Interviewer: An exposed strand, aromatic rings and charged loops share one site, so a binder must bury nonpolar surface while replacing the water around polar groups. The site belongs to a DUF427 domain-containing protein from Streptomyces.

The target sequence is: MAQEHTITIDRTGEHVRVVHDGQVLAESNRPLVLRETGCPPRYYLPAEDVRLDLLTPSGTHTYCPFKGTASYWSLPNAADAVWAYPDPKPEVAGIKDHLCFYDVEVLQPDEPAGAWQCDWHDRHGQTDRFA

The starting nanobody is: QVQLVESGGGLVQPGGSLRLSCAASGFTYRAISMGWFRQDPGKEREFVAALDISDGSTAYADSVKGRFTISRDNAKNTLYLQMNNPKPEDTAVYYCARLEAEVSGTTVRFSFYWGQGTQVTVSS

Co-folded model of the target and the binder:
């Protein structure tokens, strides 16, 4: 029985920032926004806009049938909270050289005050959907 | 309709070997990959191995790397999983999967097809 799943990837001019424990880990005005069935929008930030020196590489790898094999990094108190697809499947090749953080702050002028980020204690990537 | 039929499951001793087969028929459109997943009762389905149809590249879960090998016989439309040196933790129902895709502009629509599964039991 077929299950349908869609992915849309758009580069936007949105200004986004990732802050963890008061530290800016990434900031970009050229994110890719990945929209996927059953998932909230995910912001993929160019690797050159990310403070990779502040991330702790993880030995965790997961396979997404749509995107390929993900590699992970951890934050203090947030295991595997950052991921990337170093060799993404051709259908989603645009996410190569981008990192995705579980929680991202959108700094558009009309961003509602108090717009919620995900709960740190329960955050996971979309690849768990197929495990 | 796409149909996937797994076979070759059964009881195997640790350190032995088993080969699973998945016969595929009724294709509608382009396959981008085929693969194997497994599931313990009460748990979510877990990725095991995948094979990209276009370039033949493979991916494996860390837990099976070096022990399992995915392959395909295009002439027979059959996908294989060679399970060498199985461990008790490899006991599960194994499902064959086929992924088809349609690209339209910036949108990719995937269709994911599953077989009915074949039981593998590794004795302890």
């Amino acid at each position: 029985m077929a299950q349908e799943h869609t992915i849309t990837i758009d580069r936007t001019g949105e200004h986004v920032r990732v802050v963890h424990d008061g530290q800016v880990l990434a900031e970009s005005n050229r994110p890719l926004v990945l929209r996927e069935t059953g998932c909230p929008p995910r912001y993929y930030l160019p690797a050159e806009d990310v403070r990779l020196d502040l991330l702790t590489p993880s030995g965790t790898h997961t396979y997404c049938p749509f995107k390929g094999t993900a590699s992970y990094w951890s934050l203090p108190n947030a295991a595997d909270a950052v991921w990337a697809y170093p060799d993404p499947k051709p259908e989603v090749a645009g996410i190569k050289d981008h990192l995705c953080f579980y929680d991202v702050e959108v700094l558009q002028p009309d961003e509602p005050a108090g717009a919620w980020q995900c709960d740190w204690h329960d955050r996971h990537g979309q690849t768990d959907r197929f495990a | 309709q796409v149909q996937l039929v797994e076979s070759g499951g059964g009881l195997v001793q640790p350190g032995g070997s088993l080969r699973l087969s998945c016969a595929a028929s009724g294709f509608t459109y382009r396959a981008i990959s085929m693969g194997w997943f497994r599931q313990d009762p009460g748990k979510e389905r877990e990725f095991v191995a995948a094979l990209d149809i276009s370039d033949g590249s493979t991916a494996y879960a860390d837990s099976v790397k070096g022990r399992f090998t995915i392959s395909r016989d295009n002439a027979k439309n059959t996908l294989y999983l060679q399970m060498n040196n199985p461990k008790p933790e490899d006991t599960a129902v194994y499902y064959c999967a086929r992924l088809e895709a349609e690209v339209s502009g910036t949108t990719v629509r995937f269709s994911f097809y599953w077989g009915q599964g074949t039981q593998v039991t590794v004795s302890s």

Numbering is sequential along each chain. How do the two meet?

Designer: The nanobody's CDR3 pairs with the target's N-terminal strand through backbone hydrogen bonds to Gln3, His5, Ile7 and Ile9. Its side chains also reach the target's Pro65, Phe66 and Glu91. All structures and outcomes here are computed predictions, with no laboratory measurement behind them. Each step modifies the incumbent, the best design so far.

Interviewer: We begin with Leu99→Gly/Arg109→Val. In CDR3, Leu99 rests against the target's Pro65 and Phe66, while Arg109 grazes its Glu4, His5 and Thr6. What happens?

Designer: Predicted binding is weaker, and no reliable pose emerges. Glycine removes a nonpolar contact and may loosen the loop, but either substitution could be responsible.

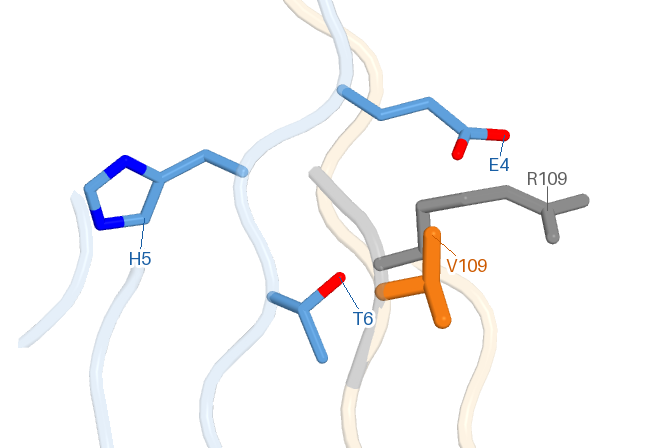
Arg109→Val near the target's Glu4, His5 and Thr6, with the old side chain gray, the new one orange and target residues blue. The close-ups each come from a single predicted structure, whose polar contacts are dashed; the description keeps to bonds found in a majority of the models.

Interviewer: What about Ala101→Ile/Arg109→Gly? Ala101, also in CDR3, just brushes the target's Glu91, and Arg109 lies along the strand.

Designer: The calculation disfavors the pair and cannot place it with confidence. Isoleucine may crowd the acid, or glycine may make the paired segment too flexible.

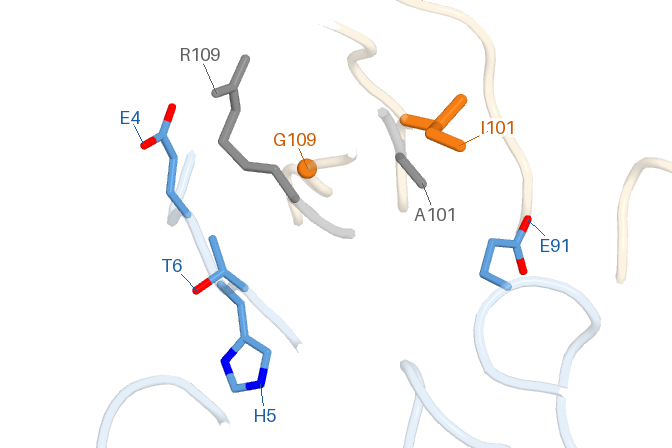
Arg109→Gly and Ala101→Ile, laid onto the earlier pose, with the target's Glu4, His5, Thr6 and Glu91.

Interviewer: Next is Phe110→Gln/Tyr113→Phe. Phe110 bonds to the target's His5 backbone and nestles among His5, Ile7 and Phe66; Tyr113 touches its Ala2.

Designer: This is a poorer predicted binder, with an uncertain pose. A polar amide seems ill suited to the ring's largely nonpolar surroundings, though the lost tyrosine hydroxyl could contribute.

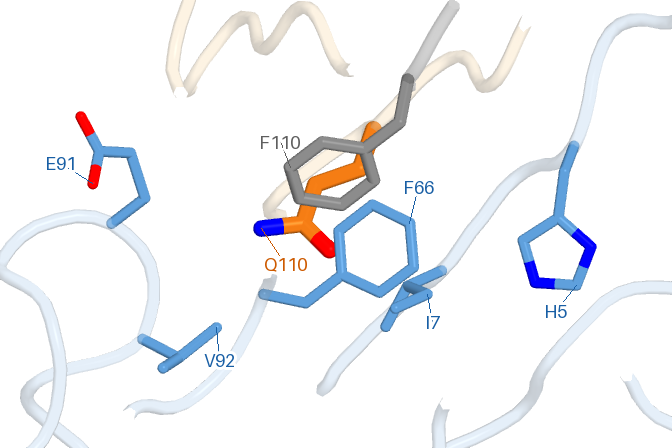
Phe110→Gln among the target's His5, Ile7, Phe66, Glu91 and Val92.

Interviewer: And Val108→Thr/Ser111→Thr? Val108 pairs with the target's Ile7 and contacts Glu91, while Ser111 skims its Gln3 and Glu4.

Designer: Predicted binding is much stronger, and this becomes the incumbent. Thr108 keeps valine's contacts and adds a hydrogen bond to the Glu91 backbone. The binder's Ala101 and Phe110 now settle against Glu91 too, while Thr111 touches the strand only lightly. A hydroxyl on a valine-shaped side chain plausibly suits this polar spot, but threonine also favors strands, so both substitutions may help.

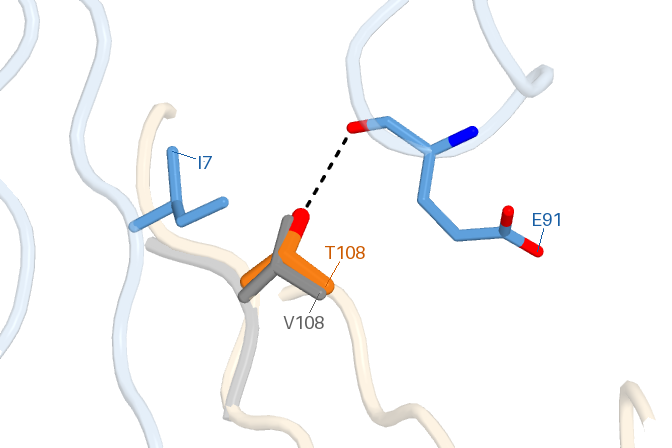
Val108→Thr beside the target's Ile7 and Glu91.

Interviewer: Thr108 now links the target's Ile7 and Glu91. How does Thr108→Tyr fare?

Designer: It is predicted to be very harmful, leaving no dependable pose. Tyrosine also carries a hydroxyl, but on a long ring that probably cannot fit where valine and threonine do.

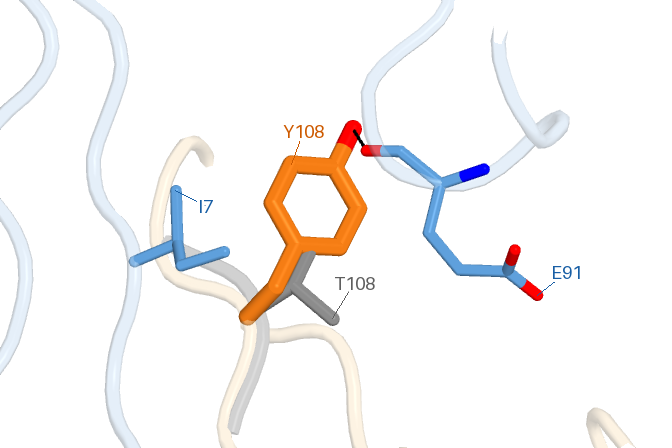
Thr108→Tyr with the target's Ile7 and Glu91.

Interviewer: Consider Ile32→Lys/Thr106→Ser. Ile32 in CDR1 starts out against the target's Glu91, and Thr106 hydrogen-bonds to its Ile9 backbone and Asp10.

Designer: The pair is disfavored by the calculation. Yet Lys32 forms a salt bridge with Glu91, Ser106 keeps both bonds, and the binder's Arg109 gains contact with the target's Glu4. These contacts do not explain the loss, though stripping water from a lysine might cost more than its bridge returns.

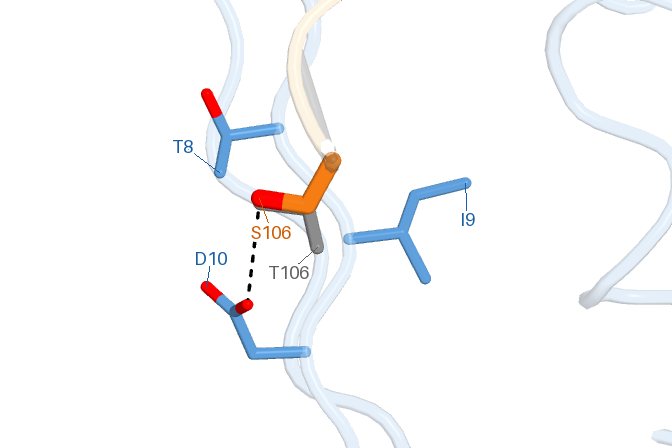
Thr106→Ser by the target's Thr8, Ile9 and Asp10.

Interviewer: What does Phe110→Leu do? The ring currently touches the target's His5, Ile7, Phe66 and Glu91.

Designer: Predicted binding is far weaker, with no trustworthy pose. Since this substitution comes alone, being nonpolar appears insufficient here. The site probably needs the broad, flat face of the ring.

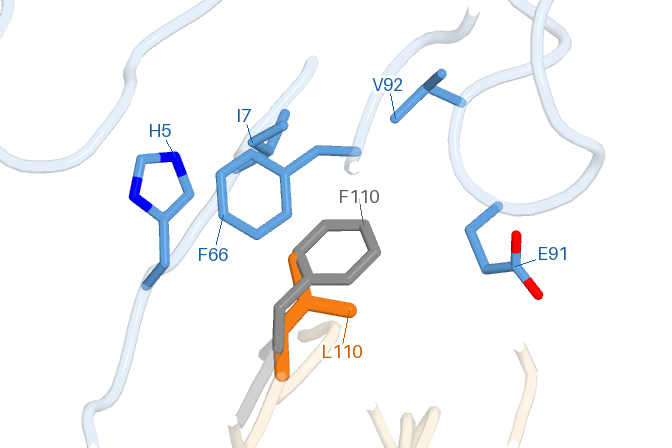
Phe110→Leu, laid onto the earlier pose, with the target's His5, Ile7, Phe66, Glu91 and Val92.

Interviewer: Then comes Thr108→Asp/Phe110→Val, changing two residues that each pair with the target's strand and touch its Glu91.

Designer: The result is a much poorer predicted binder whose placement is unresolved. Aspartate would put negative charge beside the glutamate, and valine would fill even less space than leucine. Either could account for it.

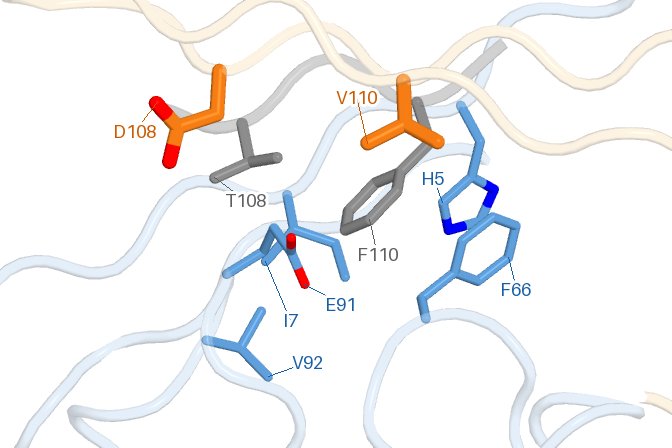
Phe110→Val and Thr108→Asp, laid onto the earlier pose, with the target's His5, Ile7, Phe66, Glu91 and Val92.

Interviewer: Ser54 in CDR2 has no consistent contact with the target. What follows from Ser54→Arg?

Designer: The calculation favors it, making it the new incumbent. Arg54 lies against the target's Pro90 and forms a salt bridge with Glu91. Its length seems to buy fresh contact without sacrificing any, enough to outweigh the like charge of the target's nearby Lys89.

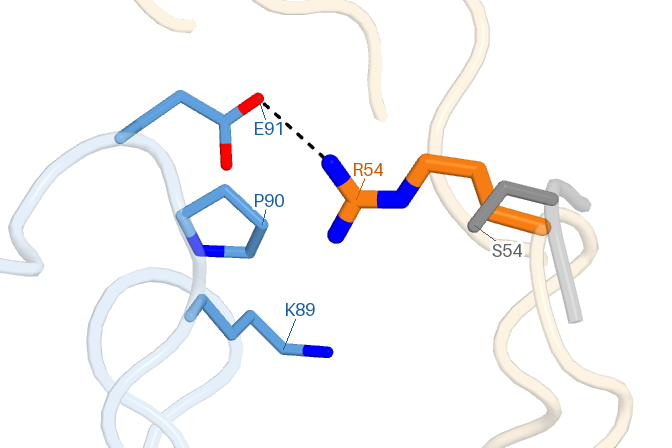
Ser54→Arg with the target's Lys89, Pro90 and Glu91.

Interviewer: How about Ile32→Tyr/Phe110→Gln? Ile32 borders the target's Glu91, and Phe110 occupies its niche by His5, Ile7 and Phe66.

Designer: Predicted binding is much weaker, and the pose is unreliable. Losing the ring is the likely cause, given the leucine result, although Tyr32 could add crowding.

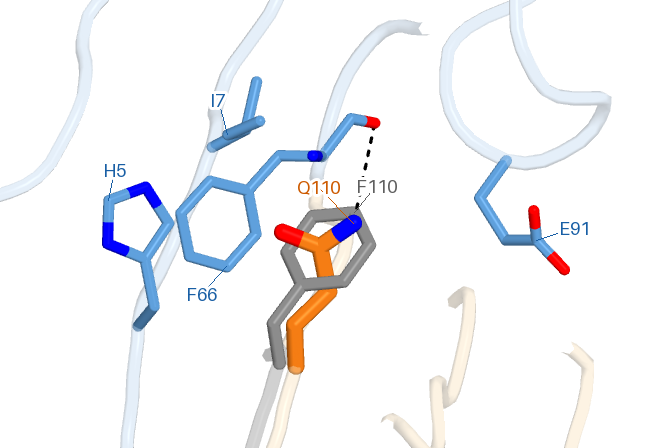
Phe110→Gln against the target's His5, Ile7, Phe66 and Glu91.

Interviewer: Now Tyr29→Ser/Phe112→Met. Tyr29 in CDR1 makes no lasting target contact. Phe112 bonds to the target's Gln3 backbone and covers Pro65 and Phe66.

Designer: This is a better predicted binder and takes over as incumbent. Met112 preserves those contacts, and Ser29 stays clear of the target. Flexible methionine may fit the patch more comfortably, but the contacts show no clear cause, and neither substitution can claim the gain alone.

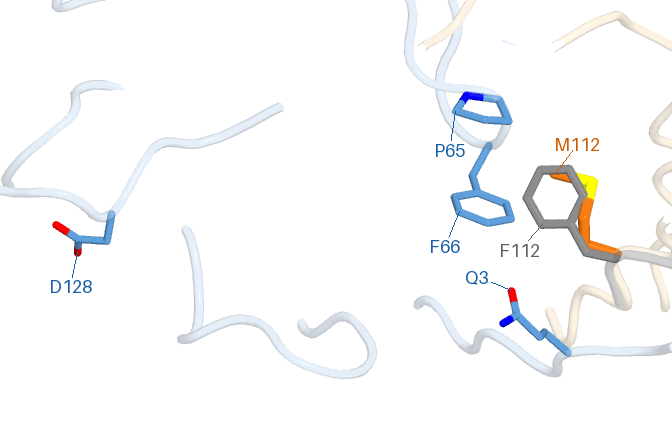
Phe112→Met with the target's Gln3, Pro65, Phe66 and Asp128.

Interviewer: Thr106 holds the target's Ile9 backbone and Asp10. What is the effect of Thr106→Val?

Designer: It is predicted to be harmless but no real help, so the incumbent stays. The Ile9 pairing survives, the Asp10 bond disappears, and the binder's Trp114 picks up contact with the target's Phe130. The hydroxyl looks dispensable, perhaps because water serves Asp10 equally well.

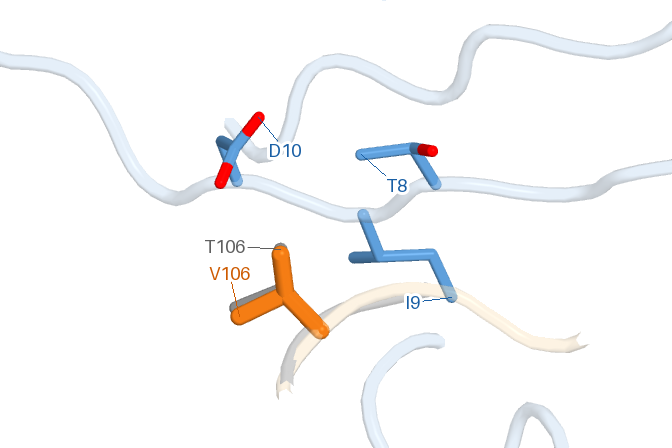
Thr106→Val near the target's Thr8, Ile9 and Asp10.

Interviewer: And Val103→Pro/Tyr113→Pro? These CDR3 residues respectively graze the target's Glu91 and lean on its Ala2.

Designer: Together they are predicted to be harmful. Pro113 still meets Ala2, but Pro103 has no regular contact. Hydrogen bonds also vanish elsewhere, from Thr108 to the target's Glu91 and from Trp114 to its Gln3. Proline restricts the backbone, so either one might distort the loop.

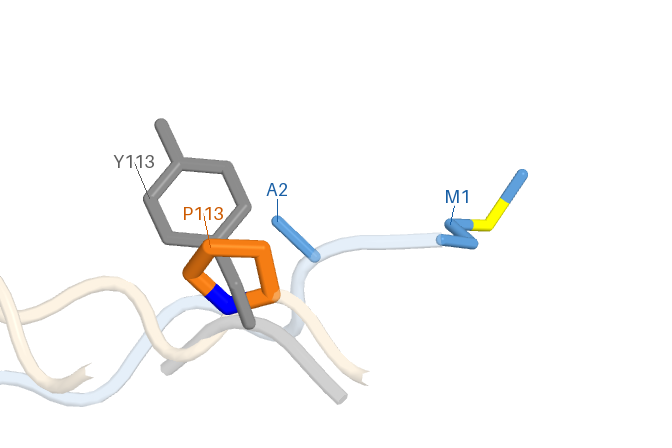
Tyr113→Pro beside the target's Met1 and Ala2.

Interviewer: Take Ala101→Ser/Phe110→Leu. Both original residues touch the target's Glu91, with Phe110 also against His5, Ile7 and Phe66.

Designer: The calculation strongly disfavors this. Ser101 gains a hydrogen bond to Glu91, while Leu110 loses that residue but keeps its other partners. The binder's Thr107 trades its hydrogen bond with the target's Thr8 for simple contact, and Trp114 loses its bond to Gln3. Leucine is the likelier culprit, being harmful in the earlier prediction by itself.

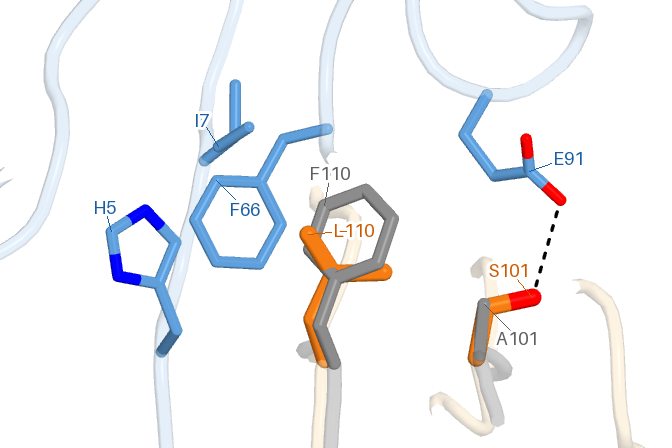
Phe110→Leu and Ala101→Ser with the target's His5, Ile7, Phe66 and Glu91.

Interviewer: What about Thr106→Ser alone, at the position bonded to the target's Ile9 and Asp10?

Designer: Predicted binding is essentially unchanged, and the incumbent remains. Serine keeps both bonds, so the methyl group seems to matter little. That points to Lys32 as the liability in the earlier pair, although the background has since changed.

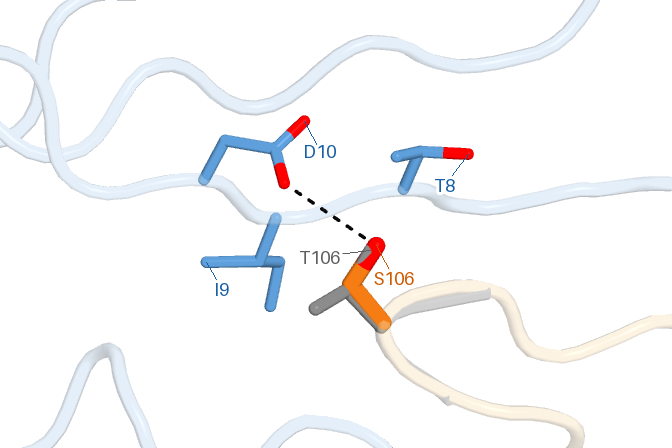
Thr106→Ser alongside the target's Thr8, Ile9 and Asp10.

Interviewer: Which design comes out best overall?

Designer: The one carrying Tyr29→Ser/Ser54→Arg/Val108→Thr/Ser111→Thr/Phe112→Met. Its predicted binding is far stronger than the starting nanobody's, and its modelled interface is confident.

Its sequence is: QVQLVESGGGLVQPGGSLRLSCAASGFTSRAISMGWFRQDPGKEREFVAALDIRDGSTAYADSVKGRFTISRDNAKNTLYLQMNNPKPEDTAVYYCARLEAEVSGTTTRFTMYWGQGTQVTVSS

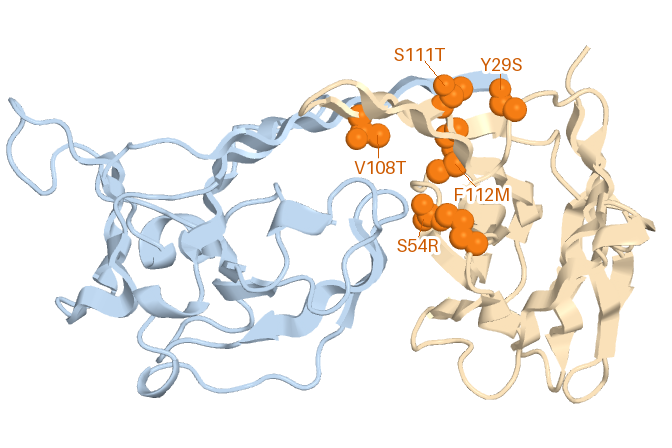
The final complex, with the target pale blue, the binder pale orange and side chains that differ from the start as orange spheres.

Interviewer: So what does this target want from a binder?

Designer: The predictions favor a CDR3 that runs along the target's N-terminal strand, paired through binder positions 106, 108, 110, 112 and 114. They favor phenylalanine at 110 and a compact residue at 108, where threonine can bond to the target's Glu91 backbone. Position 112 accepts methionine or phenylalanine over the target's Pro65 and Phe66, and 106 tolerates threonine, serine or valine.

Outside that strand, arginine at 54 is favored for reaching the target's Pro90 and Glu91. The binder's Asp52 pairs with the target's Lys89, and its Phe47, Ala50 and Ala59 meet Tyr63, though no step probes these.

The clearest things to avoid are a smaller side chain at 110 and a bulky one at 108. Paired substitutions also caution against acid at 108, lysine at 32, and glycine or proline in CDR3. An added salt bridge or hydrogen bond to Glu91 does not by itself ensure stronger predicted binding.